The binder covered a mixed surface on a peptidoglycan-binding domain-containing protein from Cronobacter. It included a loop near the N-terminus, another near the C-terminus, and helical patches carrying nonpolar and charged side chains.

Target sequence: MRHYHKPRIFRLSGSVGACSSNNSEDVAKIQENIIEAGYSRKTGRSIKRDDKCSADTIEAIRWYQRLLNISVTGLCQSHGYLVC

Starting binder, a 125-residue nanobody: EVQLVESGGGLVEAGGSLRLSCVASGLTSDDFVMAWFRQVPGQEREFVSHILWSDGDTYYADSVKGRFTISRDNAKNAMYLQMNELKPDDTAVYYCAALTFVEDDGGYYIPKLFWGQGTQVTVSS

Predicted complex (target, then binder):
Amino acid sequence: MRHYHKPRIFRLSGSVGACSSNNSEDVAKIQENIIEAGYSRKTGRSIKRDDKCSADTIEAIRWYQRLLNISVTGLCQSHGYLVC
Amino acid sequence: EVQLVESGGGLVEAGGSLRLSCVASGLTSDDFVMAWFRQVPGQEREFVSHILWSDGDTYYADSVKGRFTISRDNAKNAMYLQMNELKPDDTAVYYCAALTFVEDDGGYYIPKLFWGQGTQVTVSS
Repeated sequence: MRHYHKPRIFRLSGSVGACSSNNSEDVAKIQENIIEAGYSRKTGRSIKRDDKCSADTIEAIRWYQRLLNISVTGLCQSHGYLVC
Repeated sequence: EVQLVESGGGLVEAGGSLRLSCVASGLTSDDFVMAWFRQVPGQEREFVSHILWSDGDTYYADSVKGRFTISRDNAKNAMYLQMNELKPDDTAVYYCAALTFVEDDGGYYIPKLFWGQGTQVTVSS
């Protein structure tokens, strides 16, 4: 049985996305939040909790940015917002 | 429904100070972040500062470090931005923002970003 856990807000230590720092802890937290938002169910795509910022993770970041109604860049800046 | 109301903007001479306020309603727990952004017409909004509500942790854009101080009053559910040593480059509309997670129909947690109406700050030389 799986329970969805409410994510916690956290500050990125660096940028996540193409040509970014992609610190593994930051990437893992972003991936987890995207999964907890229902990425697989809502899009039919999946990403892994593998702490690597692959092309799949960058596309998932774009989807997440659309949920927020912000610029769809695939890049999360280190301004301290977990979700870009 | 979350609502954010800014106040405290105005006209001030360079070197002066202003204090902005943002009163939040509809936030039901302490797991959110509140932030200040600013926007000059024709440009994208710029991050200024944030405060994580659960522990009071703060962060500042380099352009305002040492001049601006963000703070909170839990009892009033209010956030403040003390702006000192103001420069003409600080002229902008300042927006209060809040980020939290909202549970949807399927039990998923989606991020949601709320904005206030903005308050004008004008710094003359």

Residues were numbered sequentially along each chain, and every mutation was made in the binder. All structures and outcomes came from computational prediction of the interface, not from measurement.

## Round 1: D57S

Asp57 in CDR2 formed a salt bridge with target Arg11. In the D57S variant, the binder's predicted hold on the target was about unchanged. Serine made no steady contact, so the bridge seemed dispensable in this setting. The starting design remained the parent sequence, the best so far and the base for further mutations.

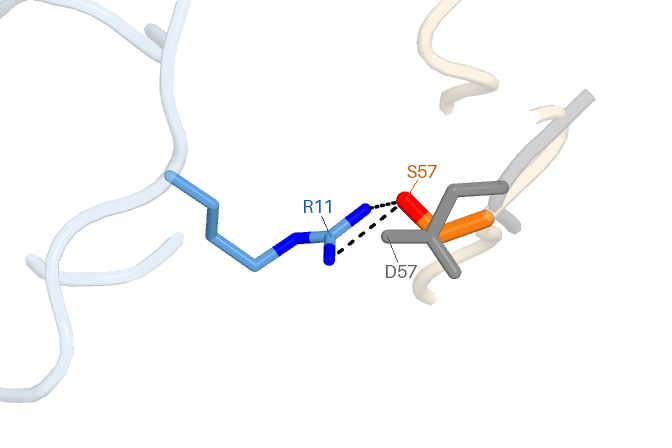
D57S beside target Arg11, with the old side chain gray, the new one orange and target residues blue. These views use one predicted model apiece and draw its polar contacts as dashes; a bond that most other predictions lack is treated as absent in the text.

## Round 2: P111L

Pro111 in CDR3 rested against target Tyr64 and Leu68. Compared with the parent sequence, P111L was predicted to reduce affinity sharply, and it was dropped. The variant could not be placed reliably on the target. Proline's ring restricts the backbone and may have held CDR3 in shape.

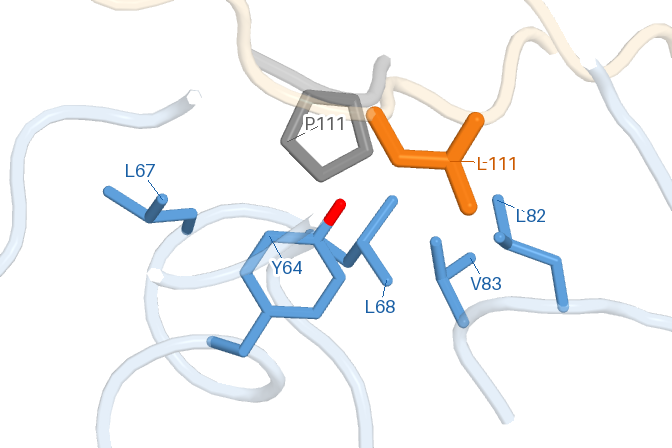
P111L laid onto the earlier design's pose, near target Tyr64, Leu67 and Leu68.

## Round 3: I110L

Ile110 in CDR3 touched target Ala37. Once I110L was in the sequence, predicted affinity was about the same. Leucine kept that contact, suggesting that either nonpolar isomer could serve. The parent sequence stayed as it was.

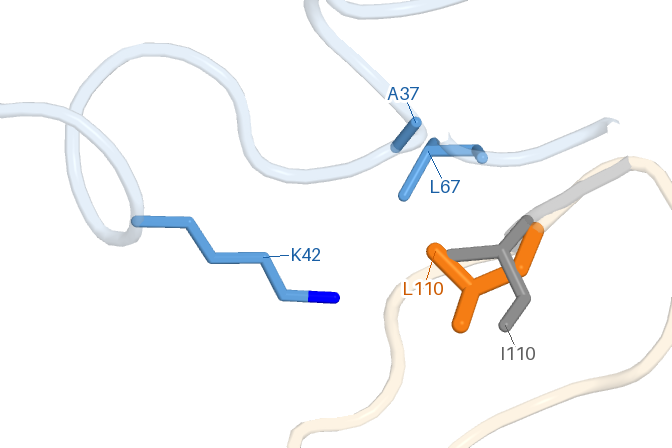
I110L near target Ala37, Lys42 and Leu67.

## Round 4: D31E, D57P, P111T

Asp31 in CDR1 and Asp57 formed salt bridges with target Lys6 and Arg11, respectively, while Pro111 met target Tyr64 and Leu68. The triple variant's modelled hold was far weaker, and it was discarded. No trustworthy binding arrangement emerged. Losing Pro111 might have sufficed, but the mutations could not be separated.

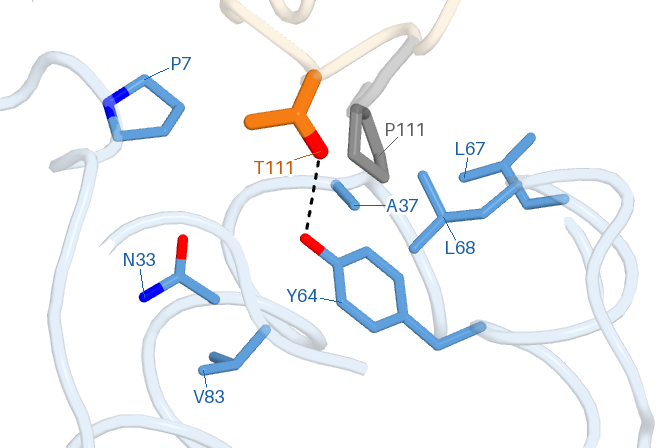
P111T among target Tyr64, Leu67 and Leu68.

## Round 5: Y109Q

Tyr109 in CDR3 lay along target His5, Lys6 and Pro7, with a backbone-to-backbone hydrogen bond to target Glu36. Y109Q was predicted to enhance affinity and entered the parent sequence. Glutamine kept the bond and leaned on target Arg8, which binder Phe101 now also reached. A slimmer, flexible polar side chain may have let the target's N-terminal loop settle more favorably.

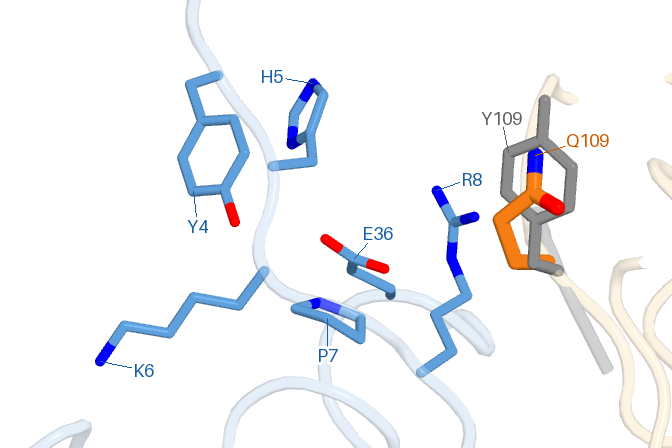
Y109Q with target His5, Lys6, Pro7, Arg8 and Glu36.

## Round 6: Y108L

Tyr108 in CDR3 spanned target Glu36, Ala37, Gly38, Arg41 and Lys42. With Y108L in place, computed affinity was lower, so tyrosine stayed. Leucine missed target Glu36 and Lys42, and binder Asp104 lost its salt bridge to that lysine. The shorter, nonpolar side chain probably suited this charged patch less well.

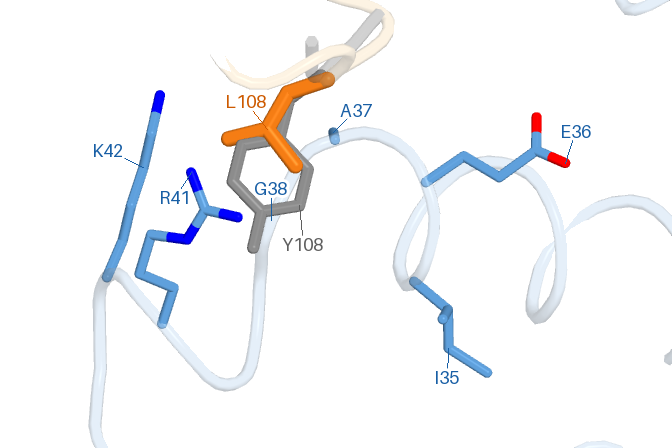
Y108L against target Glu36, Ala37, Gly38, Arg41 and Lys42.

## Round 7: V33I, F101Y, I110G

Val33 in CDR1 touched target Ile9 and Leu82, Phe101 in CDR3 touched target Arg8 and Ile9, and Ile110 met target Ala37. This variant's predicted hold was much weaker, and none of the three was kept. Tyr101 hydrogen-bonded to the target Arg8 backbone, but Gly110 made no lasting contact and binder Gln109 lost its bond to target Glu36. Glycine may have loosened CDR3, though it was not tested alone.

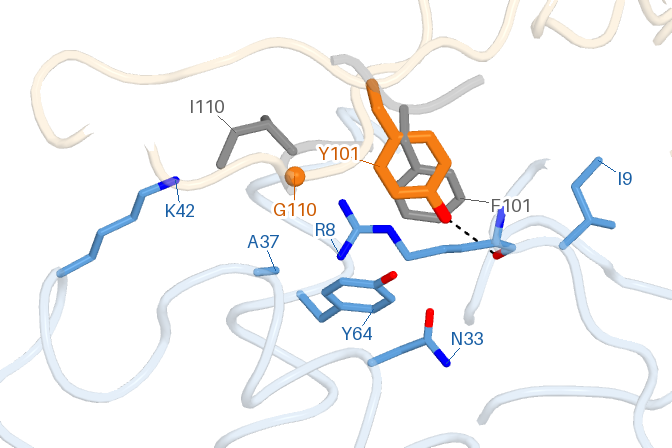
F101Y and I110G near target Arg8, Ile9 and Ala37.

## Round 8: A35Y, H50W, L99I

Ala35 in CDR1 and Leu99 in CDR3 both touched target Leu82, while His50 in CDR2 only grazed target Arg11, His79 and Leu82. Together the mutations were predicted to enhance affinity, and all were carried forward.

Tyr35 lay against target Tyr81 and hydrogen-bonded to the target Leu82 backbone. Trp50 covered target Arg11 and Leu82 and bonded to the target Ser78 backbone, while Ile99 reached target Leu68, Tyr81 and Val83. Binder Asp31 also gained bonds to the backbone of target Arg8 and Ile9. The larger aromatics plausibly filled spare room while pairing with exposed backbone, but the gain belonged to the set.

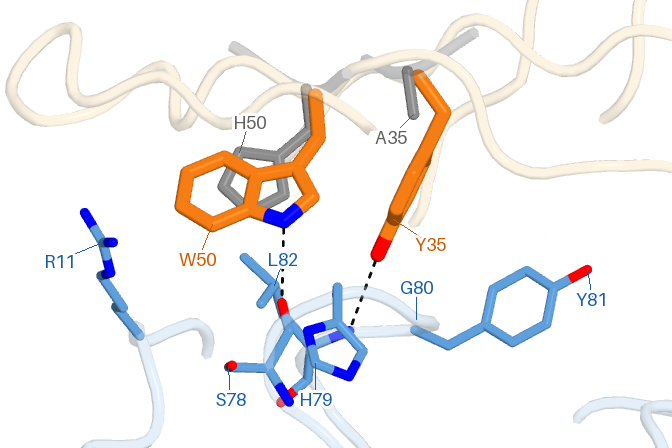
H50W and A35Y with target Arg11, Ser78, Tyr81 and Leu82.

## Round 9: F101I

Phe101 contacted target Arg8, Ile9 and Val83. Once F101I was introduced, predicted affinity was higher, and this became the parent sequence. Isoleucine kept target Arg8 and Ile9 but gave up Val83, while binder Gln109 added packing against target Glu36. A compact branched side chain perhaps fitted better than a ring, although the contacts did not clearly explain the gain.

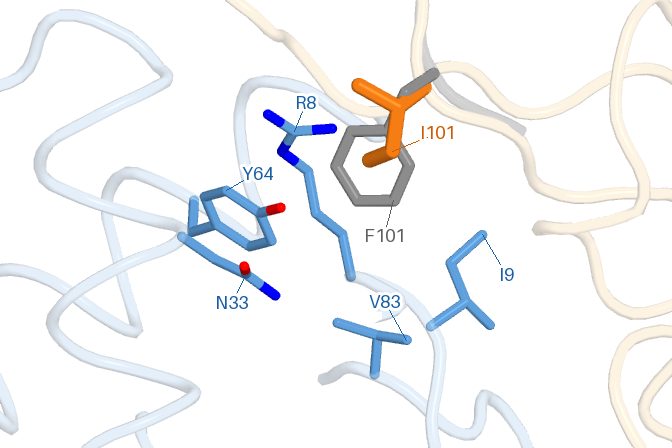
F101I near target Arg8, Ile9 and Val83.

## Round 10: L52Y

Leu52 in CDR2 sat against target Ile9 and Phe10. In the L52Y variant, the computed hold was far weaker, so leucine was retained. Tyrosine touched target Ile9 and Tyr81, and binder Asp31 lost its grip on target Pro7, Arg8 and Ile9. The bulkier ring likely disturbed the seating of that loop.

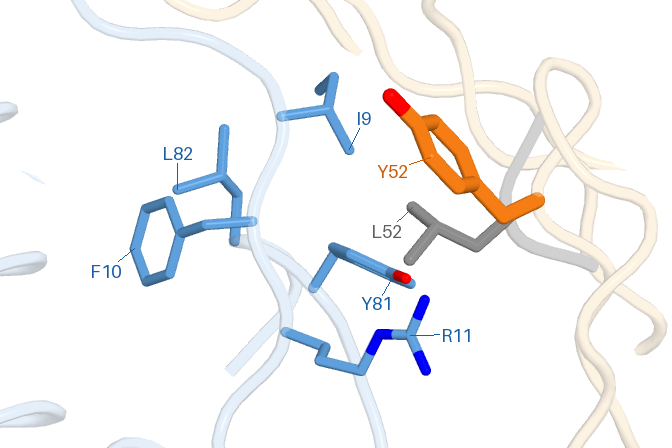
L52Y with target Ile9, Phe10 and Tyr81.

## Round 11: D57Q, Y108E, Q109Y

Asp57 paired with target Arg11, Tyr108 covered target Ala37, Gly38, Arg41 and Lys42, and Gln109 met target Arg8 and Glu36. The combination was predicted to reduce affinity and was set aside. Glu108 formed salt bridges with target Arg41 and Lys42, and Tyr109 lay along the target's N-terminal residues, but Gln57 hardly reached target Arg11. The new charge pairs evidently did not offset the losses, which included hydrogen bonds from binder Asp31 and Trp50.

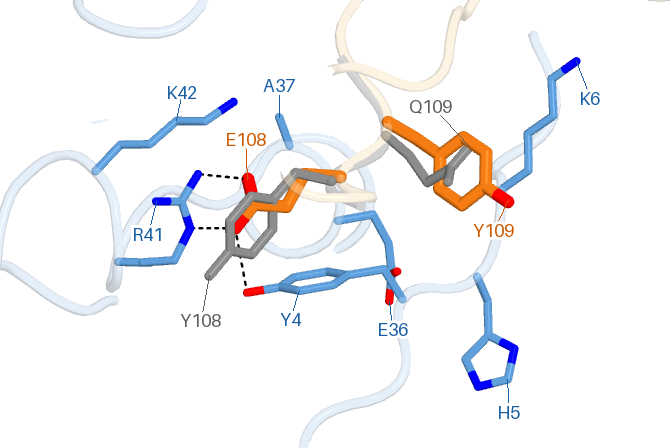
Y108E and Q109Y near target Tyr4, Lys6, Glu36, Arg41 and Lys42.

## Round 12: Y35N, I110W, P111L

Tyr35 engaged target Tyr81 and Leu82, Ile110 touched target Ala37 and Leu67, and Pro111 met target Tyr64, Leu67 and Leu68. With all three replaced, predicted affinity was much lower, and the parent sequence stood. Asn35 had no stable partner, Trp110 bonded to the target Leu67 backbone, and Leu111 left the helix for target Pro7. P111L had already been costly alone, making it a likely contributor.

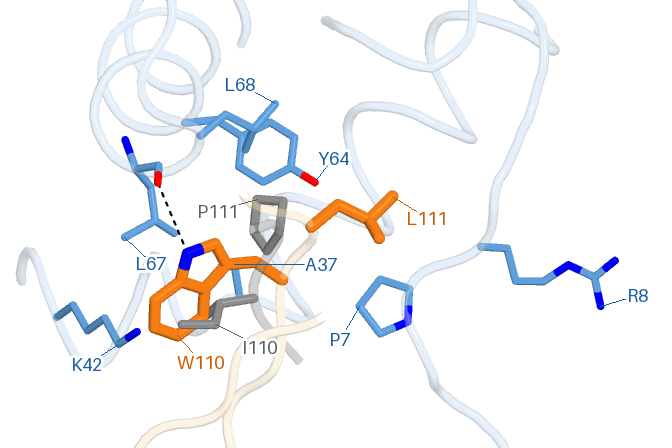
P111L and I110W near target Pro7, Tyr64, Leu67 and Leu68.

## Round 13: D31G, V33Y, Y108S

Asp31 bonded to the backbone of target Arg8 and Ile9, Val33 touched target Ile9 and Leu82, and Tyr108 covered the patch around target Arg41. The variant's modelled hold was far weaker, and it was not adopted. The binder shifted: Gly31 only brushed the target, Tyr33 met target Pro7 and Ile9, and Ser108 reached just target Ala37 and Arg41. Shrinking two anchors while enlarging a third position probably unseated it.

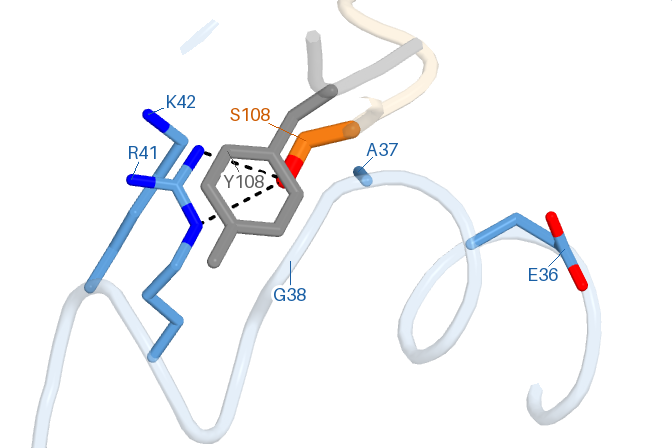
Y108S beside target Ala37, Arg41 and Lys42.

## Round 14: V33F

Val33 lay against target Ile9 and Leu82. Relative to the parent sequence, V33F was predicted to reduce affinity, so valine stayed. Phenylalanine reached target Ile9 and Phe10, but binder Tyr35 and Trp50 lost their hydrogen bonds to the target's C-terminal loop. The ring apparently crowded its neighbors.

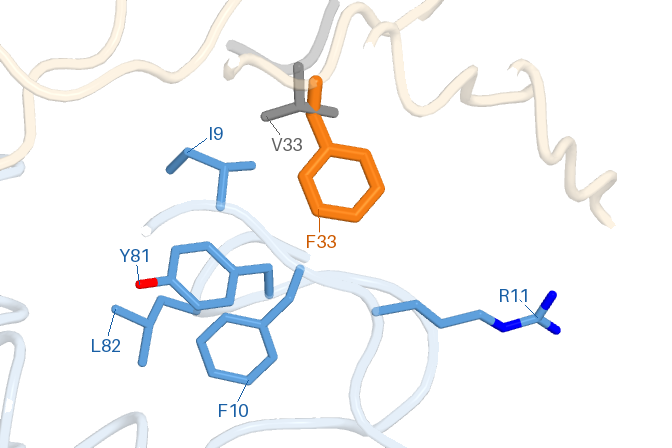
V33F among target Ile9, Phe10 and Leu82.

## Round 15: D57Q

Asp57 both rested on target Arg11 and formed a salt bridge with it. With D57Q alone, computed affinity was lower, and aspartate was kept. Neutral glutamine scarcely contacted the arginine. Since serine had been tolerated in round 1, the charge may have mattered more once binder Trp50 also lay against that arginine.

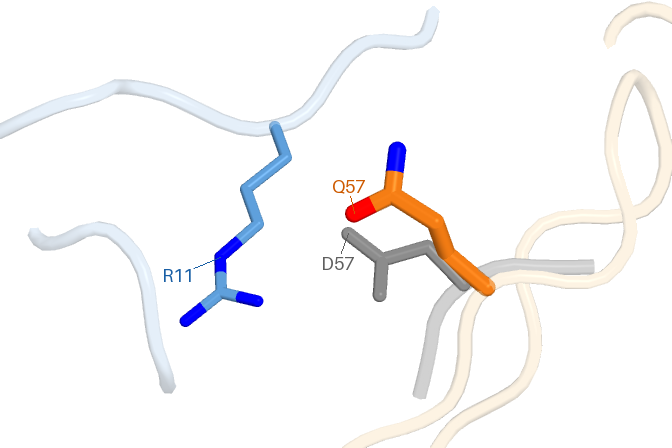
D57Q beside target Arg11.

## Round 16: Y35F

Tyr35 packed against target Tyr81 and hydrogen-bonded to the target Leu82 backbone. In the Y35F variant, the predicted hold was weaker, and the mutation was dropped. Phenylalanine preserved the packing but could not make the bond, suggesting that the hydroxyl contributed in its own right.

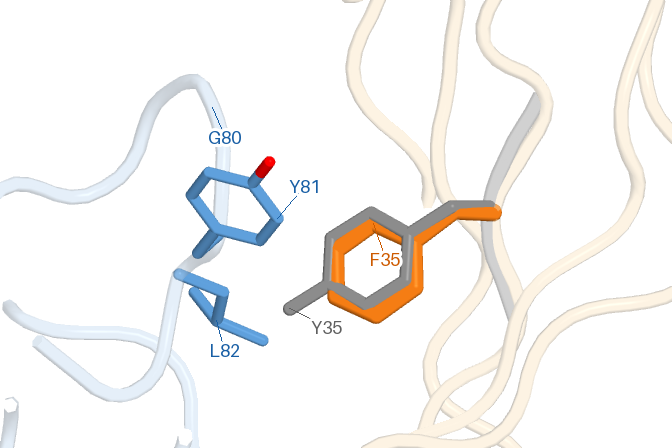
Y35F with target Tyr81 and Leu82.

## Round 17: D31E, I99K, L113M

Asp31 held the backbone of target Arg8 and Ile9, Ile99 touched target Leu68, and Leu113 in CDR3 touched target Tyr81. These mutations were predicted to reduce affinity greatly and were discarded. The binder moved, with Glu31 pairing with target Lys6, Lys99 bonding to the target Leu82 backbone, and Met113 meeting target Leu68 and Ile70. Binder Tyr35 and Phe37 both lost target Tyr81. Placing a charge in a nonpolar region may have contributed, but no mutation was isolated.

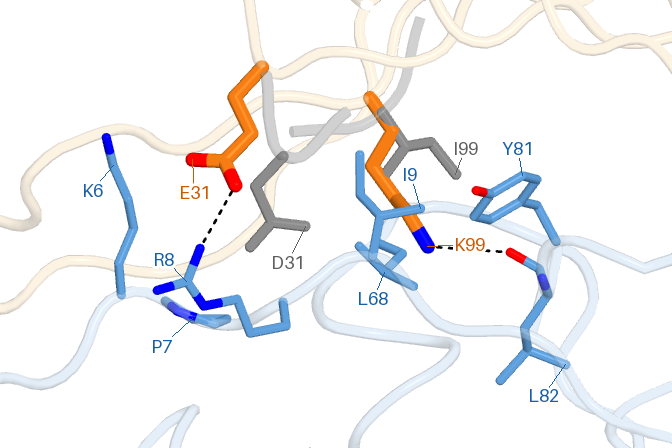
I99K and D31E near target Lys6, Arg8, Ile9, Leu68 and Leu82.

## Round 18: Y108F

Tyr108 lay across target Ala37, Gly38, Arg41 and Lys42. Once Y108F was in the sequence, expected affinity was lower, so tyrosine remained. Phenylalanine touched the same residues, leaving the loss largely unexplained. The hydroxyl may simply have suited these polar surroundings.

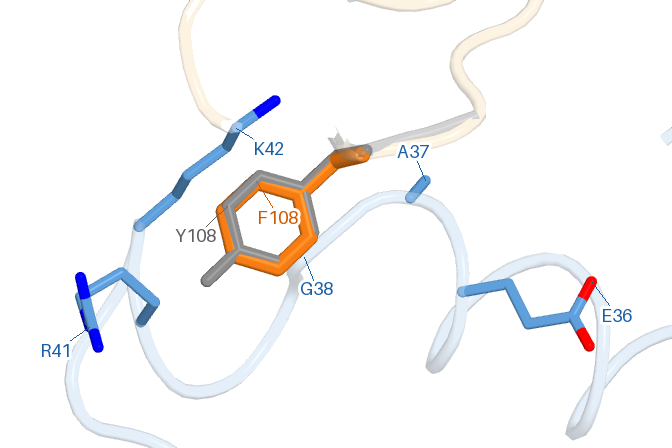
Y108F against target Ala37, Gly38, Arg41 and Lys42.

## Round 19: D31S

Asp31 touched target Pro7 and hydrogen-bonded to the backbone of target Arg8 and Ile9. In the D31S variant, the predicted hold was far weaker, and it was not kept. Serine only skimmed the loop, and binder Ile101 and Gln109 both lost target Arg8. Aspartate's carboxylate probably pinned the loop with a reach that serine lacked and glutamate had not reproduced.

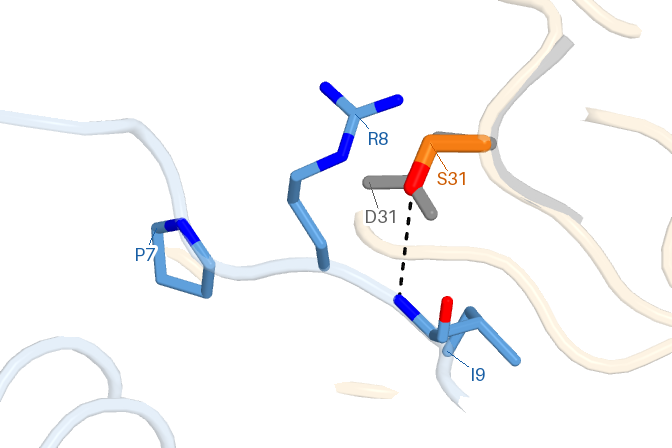
D31S with target Pro7, Arg8 and Ile9.

## What the target wanted from a binder

The best design came from round 9 and carried A35Y, H50W, L99I, F101I and Y109Q. Its predicted binding was far better than the starting design's, with a confidently modelled interface.

Final sequence: EVQLVESGGGLVEAGGSLRLSCVASGLTSDDFVMYWFRQVPGQEREFVSWILWSDGDTYYADSVKGRFTISRDNAKNAMYLQMNELKPDDTAVYYCAAITIVEDDGGYQIPKLFWGQGTQVTVSS

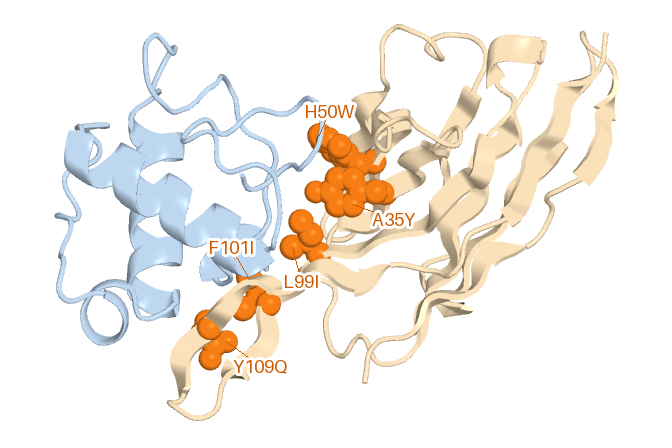
The final complex, with the target pale blue, the binder pale orange and side chains that differ from the start as orange spheres.

At the target's N-terminal loop, the predictions favored binder Asp31 for backbone hydrogen bonds, compact nonpolar side chains at binder positions 33, 52 and 101, and glutamine at 109. At the C-terminal loop, they favored aromatics able to hydrogen-bond, binder Tyr35 and Trp50, although tryptophan's share was never isolated. Binder Asp57 complemented target Arg11 in the improved interface.

On the helical patches, the predictions favored tyrosine at binder position 108, with Asp104 paired to target Lys42, and proline at 111. Nonpolar residues at binder positions 99 and 110 completed the packing, and leucine could stand in at 110 in the starting design.

The predictions argued against aromatic bulk at binder positions 33 and 52, removing the hydroxyls of Tyr35 or Tyr108, and replacing Asp31 or Pro111. New salt bridges did not rescue variants that lost existing packing and hydrogen bonds to the target's backbone.